# Designing a minibinder for a Sphingomonadales response regulator

Our target is a response regulator transcription factor from Sphingomonadales, possibly just one domain of it.

Target sequence: MGNGAFNIYIVDDDRDVRASLSFMLATAGRTCRTFSGAQEYLDALDTLEPGCTLVDIRMPVMDGMQLLTELARRECKWPVVMMTGHGEISLAAQAMRLGAIDFLEKPFEEELLLACLDKAADLLEDRSGA

Starting binder: MSRRPSRRSRRLVRRALERRTGGEEPVPEELVDREARVVDHARALGADEDALDRLASFLAAGYLLFRPGERGAAFPPERLVRRLRELL

Predicted complex (target, then binder):
């Protein structure tokens, strides 16, 4: 099985951002499952297959940093890539300290997103093999 | 798709873009024309006004989310037309 078999999860409170990401990934031959917030993702976690998660930093109630902290507390080793808004690059360093494997500052190139997801897939495979 | 987009679709797209930018930056006219052609095609396929509004919002989010790479825009019209049923 090639890289096209791994799961991609998207956590973002903006419906149209979730739709745009899903559409772009589908045109690149990737499927994904989306969640409207951190709690919806956490509530589903026990039923999900291992995968890579793209998380927006700014979300209401539980933001992306809090989600990262909770995933670490649960010892979830699934790779997380953070999305940040324009001018929020300083939060990227904090996200990396909390366990994110990479970050993407909006707006970003399609190719950069795909490269980040490929890196995440490699890490997911390595961690699953351990 | 070289047809000129309708004024109705251009207004819809511009409003969606302006809602997301807050009016902070000018909306590129080439982008408005490009996205309005997608909206025109969706209308021709039978999409109602609610679906067209959702489409315009989706396109606006994509513009702010993605920067065009060396291969062109992240949402070229030909890709979007092929996938319109998924968007509607």
């Amino acid at each position: 099985m090639g890289n096209g078999a791994f799961n991609i999860y998207i956590v973002d409170d903006d419906r149209d951002v979730r739709a745009s990401l899903s559409f772009m990934l589908a045109t690149a031959g990737r499927t994904c499952r989306t969640f409207s917030g951190a709690q919806e993702y956490l509530d589903a976690l026990d039923t999900l297959e291992p995968g890579c998660t793209l998380v927006d930093i700014r979300m209401p109630v539980m933001d992306g940093m809090q989600l990262l902290t909770e995933l670490a507390r649960r010892e979830c080793k699934w790779p997380v890539v953070m999305m940040t808004g324009h001018g929020e690059i300083s939060l990227a360093a904090q996200a990396m300290r909390l366990g994110a494997i990479d970050f993407l500052e909006k707006p970003f190139e399609e190719e950069l997103l795909l490269a980040c997801l490929d890196k995440a897939a490699d890490l997911l495979e390595d961690r699953s093999g351990a | 798709m070289s047809r000129r987009p309708s004024r109705r679709s251009r207004r819809l797209v511009r409003r969606a873009l302006e809602r997301r930018t807050g009016g902070e930056e000018p909306v590129p006219e080439e982008l408005v024309d490009r996205e309005a052609r997608v909206v025109d095609h969706a209308r021709a396929l039978g999409a109602d006004e609610d679906a067209l509004d959702r489409l315009a919002s989706f396109l606006a989010a994509g513009y702010l989310l993605f920067r065009p790479g060396e291969r062109g825009a992240a949402f070229p019209p030909e890709r979007l037309v092929r996938r319109l049923r998924e968007l509607l």

Every structure and binding effect here is inferred by computation; none is observed in an experiment.

## Round 1: Leu87→Ile

We begin in the binder's fourth helix, where Leu87 rests against the target's Phe23, and substitute isoleucine. Between this variant and the incumbent, our best design so far, the prediction favors neither. Ile87 has no steady hold on the target, which suggests that this particular contact is dispensable. We keep leucine.

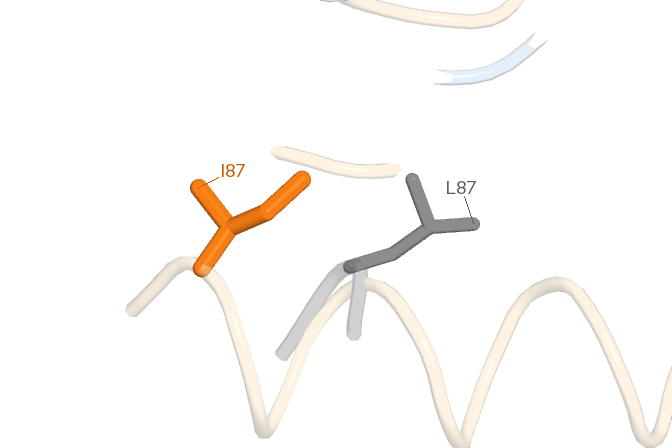
Leu87→Ile, with the old binder laid onto the new pose, the old side chain gray and the new one orange; target residues, blue in these close-ups, are too distant to be drawn. Here and below, any dashes link polar atoms that lie close in one sampled model; only those that persist from model to model count as bonds in the text.

## Round 2: Leu88→Tyr

Next door, the binder's last residue, Leu88, has no steady target contact. With tyrosine there, predicted recognition of the target is poorer than in the incumbent. The variant cannot be placed reliably on the target, and the contacts don't tell us why. Leucine stays.

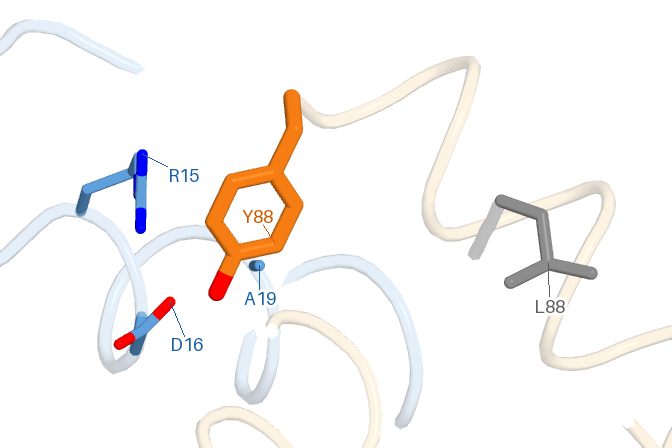
Leu88→Tyr, laid onto the earlier design's pose, with target Arg15, Asp16 and Ala19.

## Round 3: Leu80→Val

Leu80, in the binder's fourth helix, also leans on target Phe23. We shorten it to valine, and the computed verdict is an equivalent binder. Val80 still reaches the ring, so a smaller hydrophobic group seems sufficient. Elsewhere, binder Phe66 picks up target Leu113, but the incumbent stands.

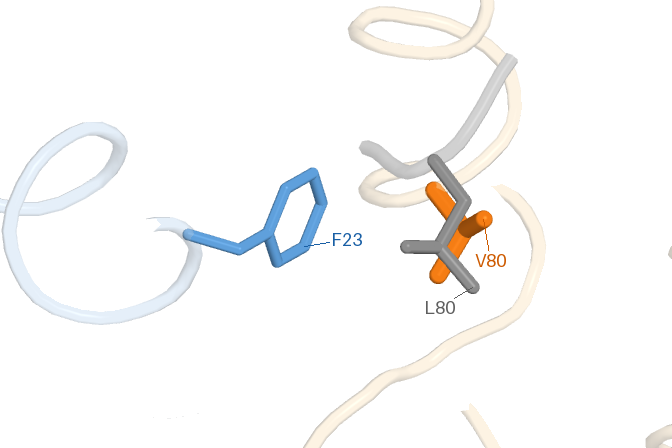
Leu80→Val with target Phe23.

## Round 4: Ser57→Gly and Phe66→Ile

Now to the binder's third helix, where Ser57 grazes target Asp16 and Phe66 lies against target Met24 and Phe108. With glycine and isoleucine installed, we expect a far inferior binder. Its pose is uncertain. Glycine may loosen the helix, and isoleucine may fill the ring's space poorly, but we cannot separate the two. Neither is kept.

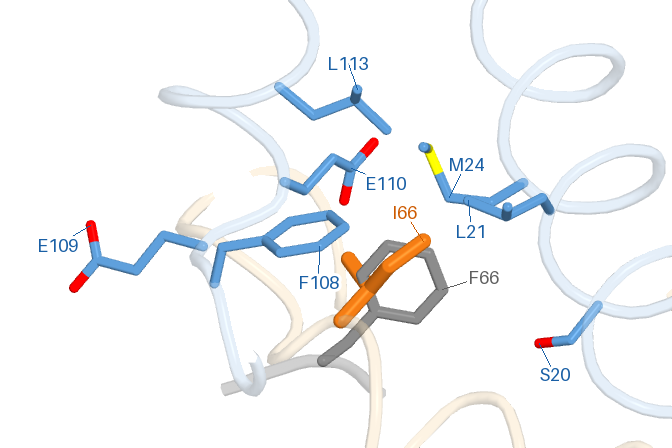
Phe66→Ile with target Ser20, Leu21, Met24, Phe108, Glu109, Glu110 and Leu113.

## Round 5: Arg20→Phe and Ser57→Asp

Arg20, in the binder's first helix, forms salt bridges with target Asp14 and Asp16. It becomes phenylalanine, while Ser57, beside that same Asp16, becomes aspartate. Of the two designs, the incumbent is predicted to bind far better. No dependable pose emerges. Removing a positive charge and adding a negative one near an acidic patch could both hurt, and we discard the pair.

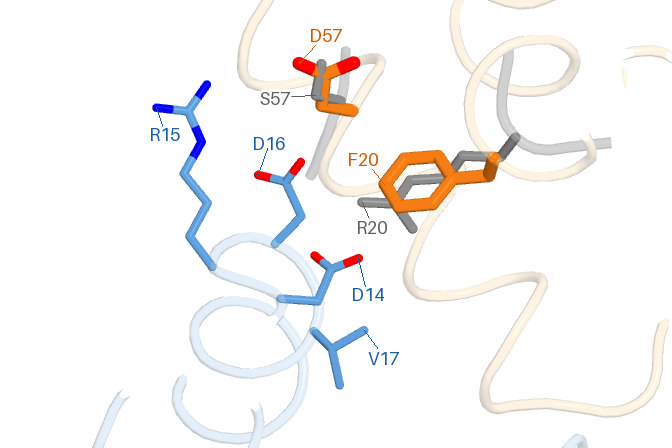
Arg20→Phe and Ser57→Asp with target Asp14, Arg15, Asp16 and Val17.

## Round 6: Leu65→Ile

Leu65, in the binder's third helix, nestles among target Val17, Leu21, Lys106 and Phe108, and hydrogen-bonds to Phe108 backbone to backbone. With isoleucine, modelled recognition is poorer than the incumbent's. The docking becomes unclear. These side chains are isomers, so shape is the likely issue: isoleucine branches closer to the backbone and may fit the pocket badly. Leucine remains.

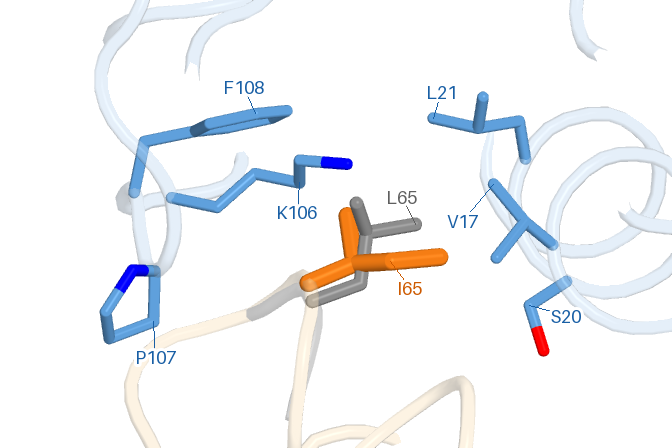
Leu65→Ile with target Val17, Ser20, Leu21, Lys106, Pro107 and Phe108.

## Round 7: Phe75→Leu

From a binder loop, Phe75 touches target Ser20 and Phe23. We try leucine, and the predicted verdict is an impaired binder. We have no trustworthy pose, but a broad aromatic ring plausibly covers this stretch of target helix better than leucine can. We retain phenylalanine.

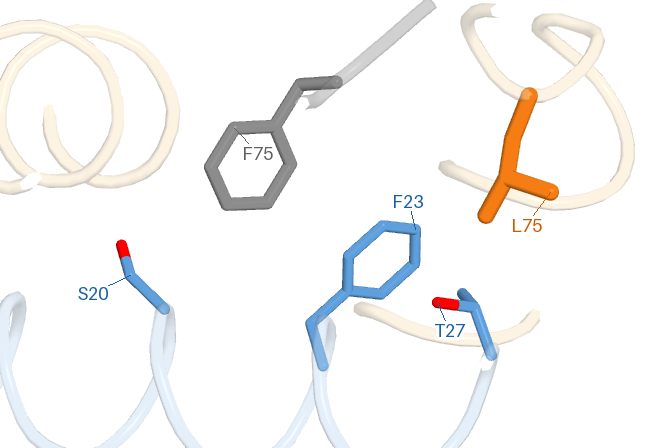
Phe75→Leu, laid onto the earlier design's pose, with target Ser20, Phe23 and Thr27.

## Round 8: Leu87→Lys

We return to binder Leu87, against target Phe23. With lysine in place, the binder is expected to be inferior. Its position on the target is unresolved. Since isoleucine gave up the contact at no apparent cost, the trouble may be a charge in hydrophobic surroundings. The incumbent holds.

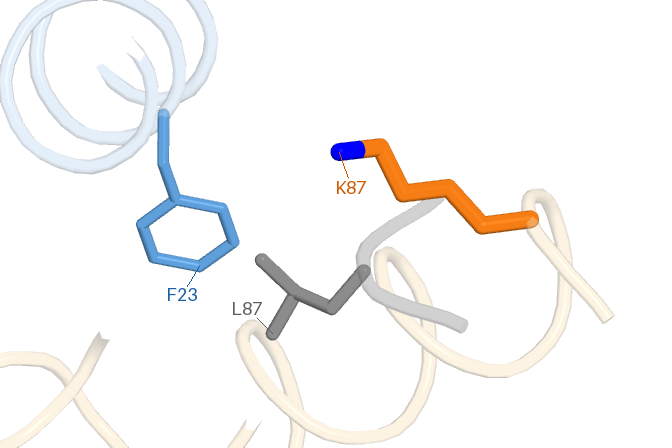
Leu87→Lys, laid onto the earlier design's pose, with target Phe23.

## Round 9: Phe66→Leu

This time binder Phe66, against target Met24 and Phe108, changes alone, to leucine. Of the two, the better predicted binder is the incumbent, which we keep. The variant finds no convincing pose. Hydrophobicity alone seems insufficient here, and the ring's size and flatness probably matter.

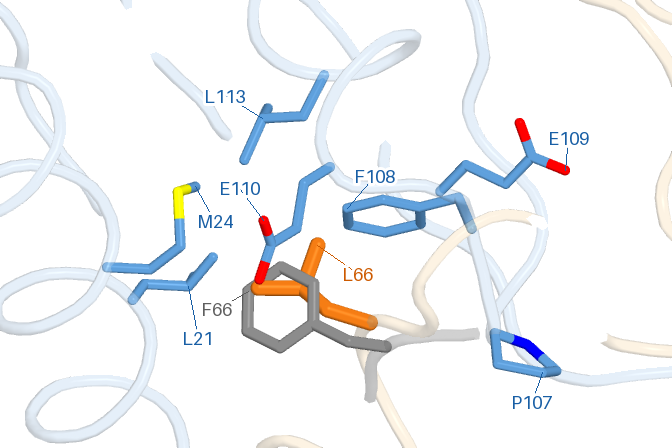
Phe66→Leu with target Leu21, Met24, Pro107, Phe108, Glu109, Glu110 and Leu113.

## Round 10: Leu65→Ile and Phe66→Tyr

Binder Leu65 and Phe66 both meet target Phe108, and now they become isoleucine and tyrosine. Computed recognition falls below the incumbent's. The pose is again doubtful. Tyrosine's hydroxyl might be awkward to bury, but Ile65 was already unfavorable alone, so we learn little about tyrosine. Both are dropped.

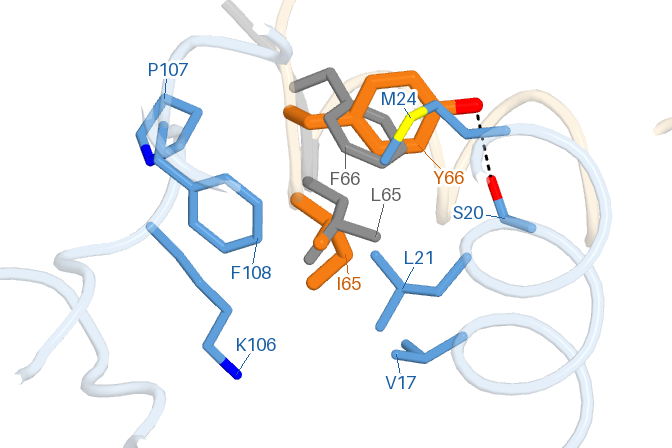
Leu65→Ile and Phe66→Tyr with target Val17, Ser20, Leu21, Met24, Lys106, Pro107 and Phe108.

## Round 11: Phe58→Gln and Arg83→Glu

Phe58, in the binder's third helix, covers target Ala19, Ser20 and Phe23, with a backbone hydrogen bond to Ser20. Arg83, in the fourth, also touches Phe23. For glutamine and glutamate in their places, the modelled verdict is an impaired binder. No clear pose results. Lost aromatic packing or a negative charge beside Phe23 could be responsible, and we keep neither substitution.

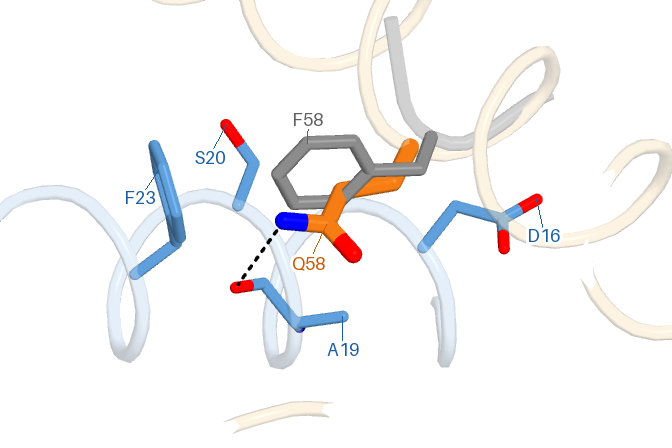
Phe58→Gln with target Asp16, Ala19, Ser20 and Phe23.

## Round 12: Arg54→Leu and Leu87→Phe

Arg54, in the binder's third helix, just brushes target Arg15, while Leu87 meets target Phe23. With leucine and phenylalanine installed, we expect an equivalent binder. Both new residues keep those contacts. Binder Phe66 gains target Glu110 and Leu113, and binder Phe75 trades target Phe23 for Met24. The packing seems to shuffle without net benefit, so the incumbent continues.

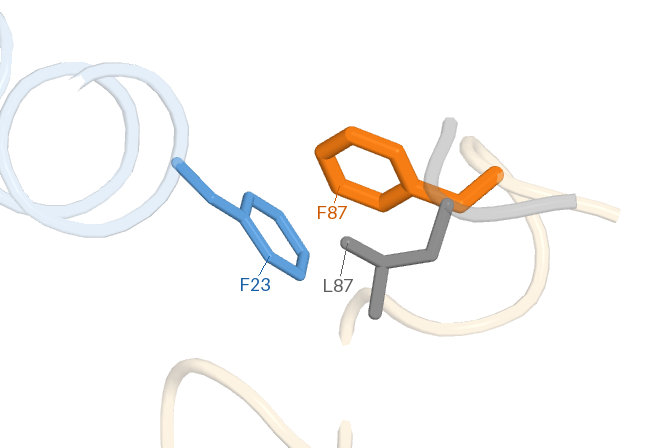
Leu87→Phe with target Phe23.

## Round 13: Arg67→Gly

In the loop after the binder's third helix, Arg67 lies along target Pro107, Phe108 and Glu109, and shares a backbone hydrogen bond with Phe108. We substitute glycine. Of the two, the better predicted binder is the variant, our new incumbent.

Gly67 only skims Pro107, and binder Leu87 loses target Phe23. However, binder Leu65 gains target Ser20, and Phe66 gains target Glu110. Perhaps glycine's flexibility lets these neighbors settle more comfortably.

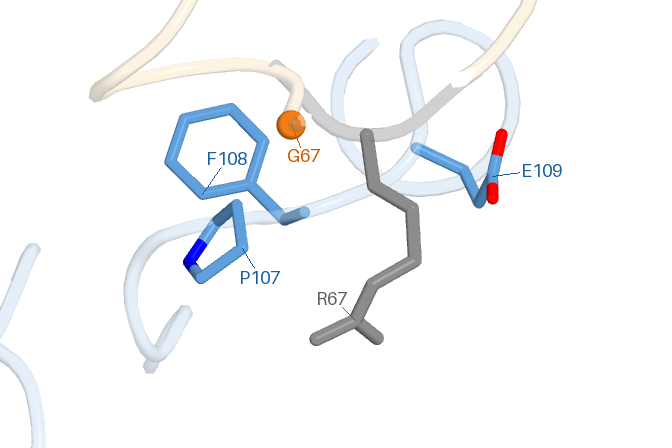
Arg67→Gly with target Pro107, Phe108 and Glu109.

## Round 14: Phe66→Ser

Binder Phe66 now touches target Met24, Phe108 and Glu110. With serine there, predicted recognition is far poorer than in the incumbent. The variant has no well-defined pose. A small polar group probably leaves the hydrophobic patch uncovered, consistent with the milder loss for leucine. Phenylalanine stays.

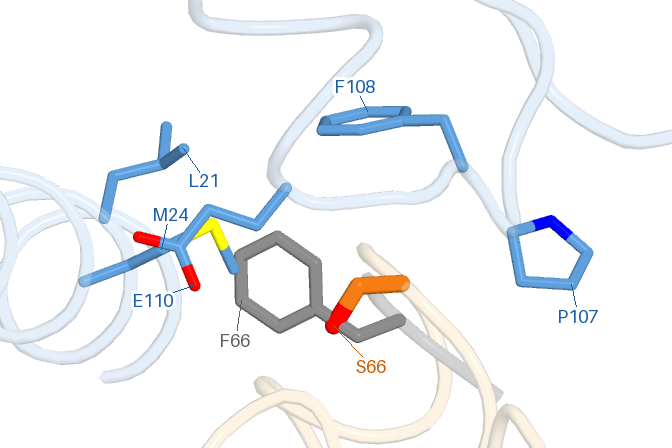
Phe66→Ser with target Leu21, Met24, Pro107, Phe108 and Glu110.

## Round 15: Gly72→Ile and Leu88→Tyr

Neither Gly72, in a binder loop, nor the terminal Leu88 has a steady target contact. We substitute isoleucine and tyrosine. The computed verdict is an improved binder, and both go forward.

Ile72 meets target Ser20 and Phe23. Tyr88 lies against target Arg15 and Ala19 and hydrogen-bonds to Asp16, while binder Ser57 gives up a hydrogen bond to that aspartate. Binder Phe75 also gains target Thr27. The broader coverage probably helps, though we cannot credit either substitution alone. Tyr88 was unfavorable in the starting design, so its effect may depend on Ile72 or Gly67.

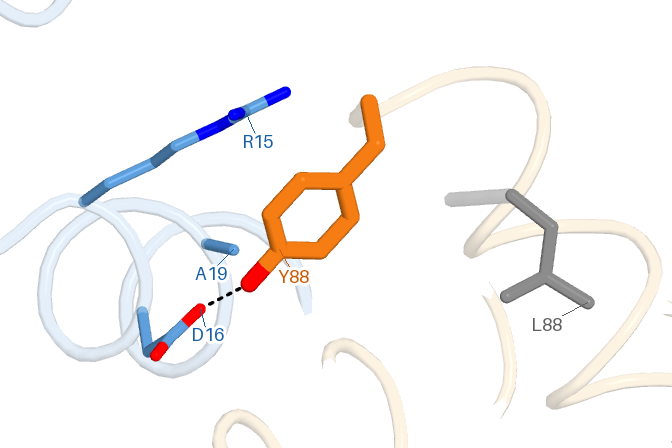
Leu88→Tyr, with the old binder laid onto the new pose, beside target Arg15, Asp16 and Ala19.

## Round 16: Arg83→Ala

Binder Arg83 lies against target Phe23. With alanine installed, we expect a far superior binder. Ala83 still touches the ring, while binder Phe66 gains target Leu113 and binder Ile72 gains target Met24. Alanine suits helices, and shedding a long, charged side chain may let the hydrophobic surfaces close up. That would also fit the result with glutamate, although Phe58 changed in that round too. We keep alanine.

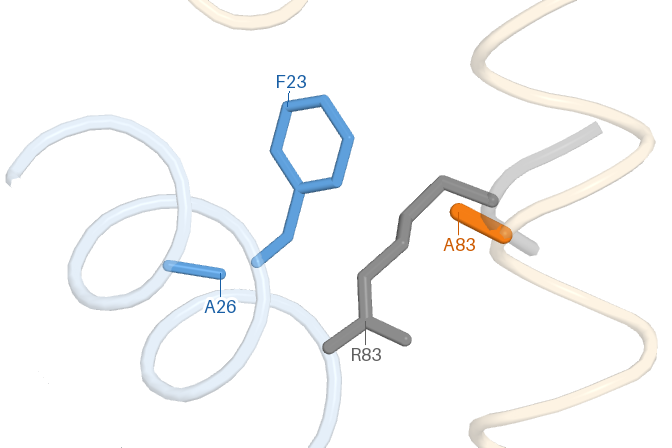
Arg83→Ala with target Phe23 and Ala26.

## What this target wants

The best design carries Arg67→Gly, Gly72→Ile, Arg83→Ala and Leu88→Tyr. It is predicted to bind far better than the start, with a confidently modelled interface.

Final binder: MSRRPSRRSRRLVRRALERRTGGEEPVPEELVDREARVVDHARALGADEDALDRLASFLAAGYLLFGPGERIAAFPPERLVRALRELY

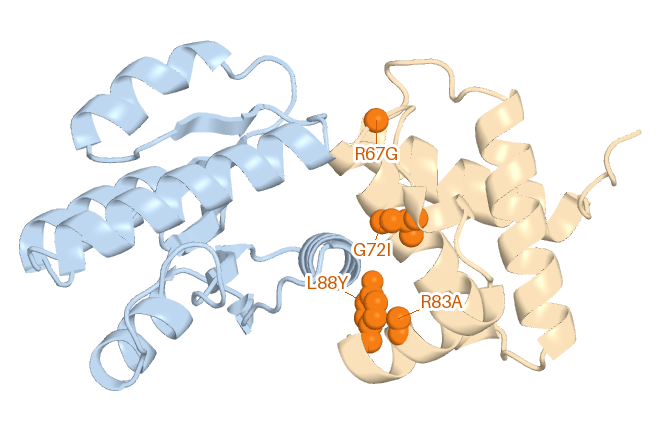
The whole final complex, with the target pale blue, the binder pale orange and side chains that differ from the start as orange spheres.

The predictions favor close hydrophobic coverage of two neighboring patches. For the one around target Val17, Leu21, Met24 and Phe108, they prefer leucine at binder position 65, with its backbone hydrogen bond, and phenylalanine at 66. Glycine is favored just after, at 67.

Around target Phe23, they favor phenylalanine at binder position 75 and a small alanine at 83. Phe58 and Ile72 also cover this patch, though neither was tested alone. Positions 80 and 87 tolerate the other hydrophobic residues tried.

At the edges, the modelled binder answers the target's acids: Arg20 pairs with target Asp14 and Asp16, Tyr88 hydrogen-bonds to Asp16, and Arg71 pairs with target Glu110. Tyr88 is favored only in company with Gly67 and Ile72.

Finally, the predictions advise against isoleucine at binder position 65, smaller side chains at 66 or 75, and charge at 83 or 87. More tentatively, they discourage trading away Arg20 while adding an acid beside target Asp16.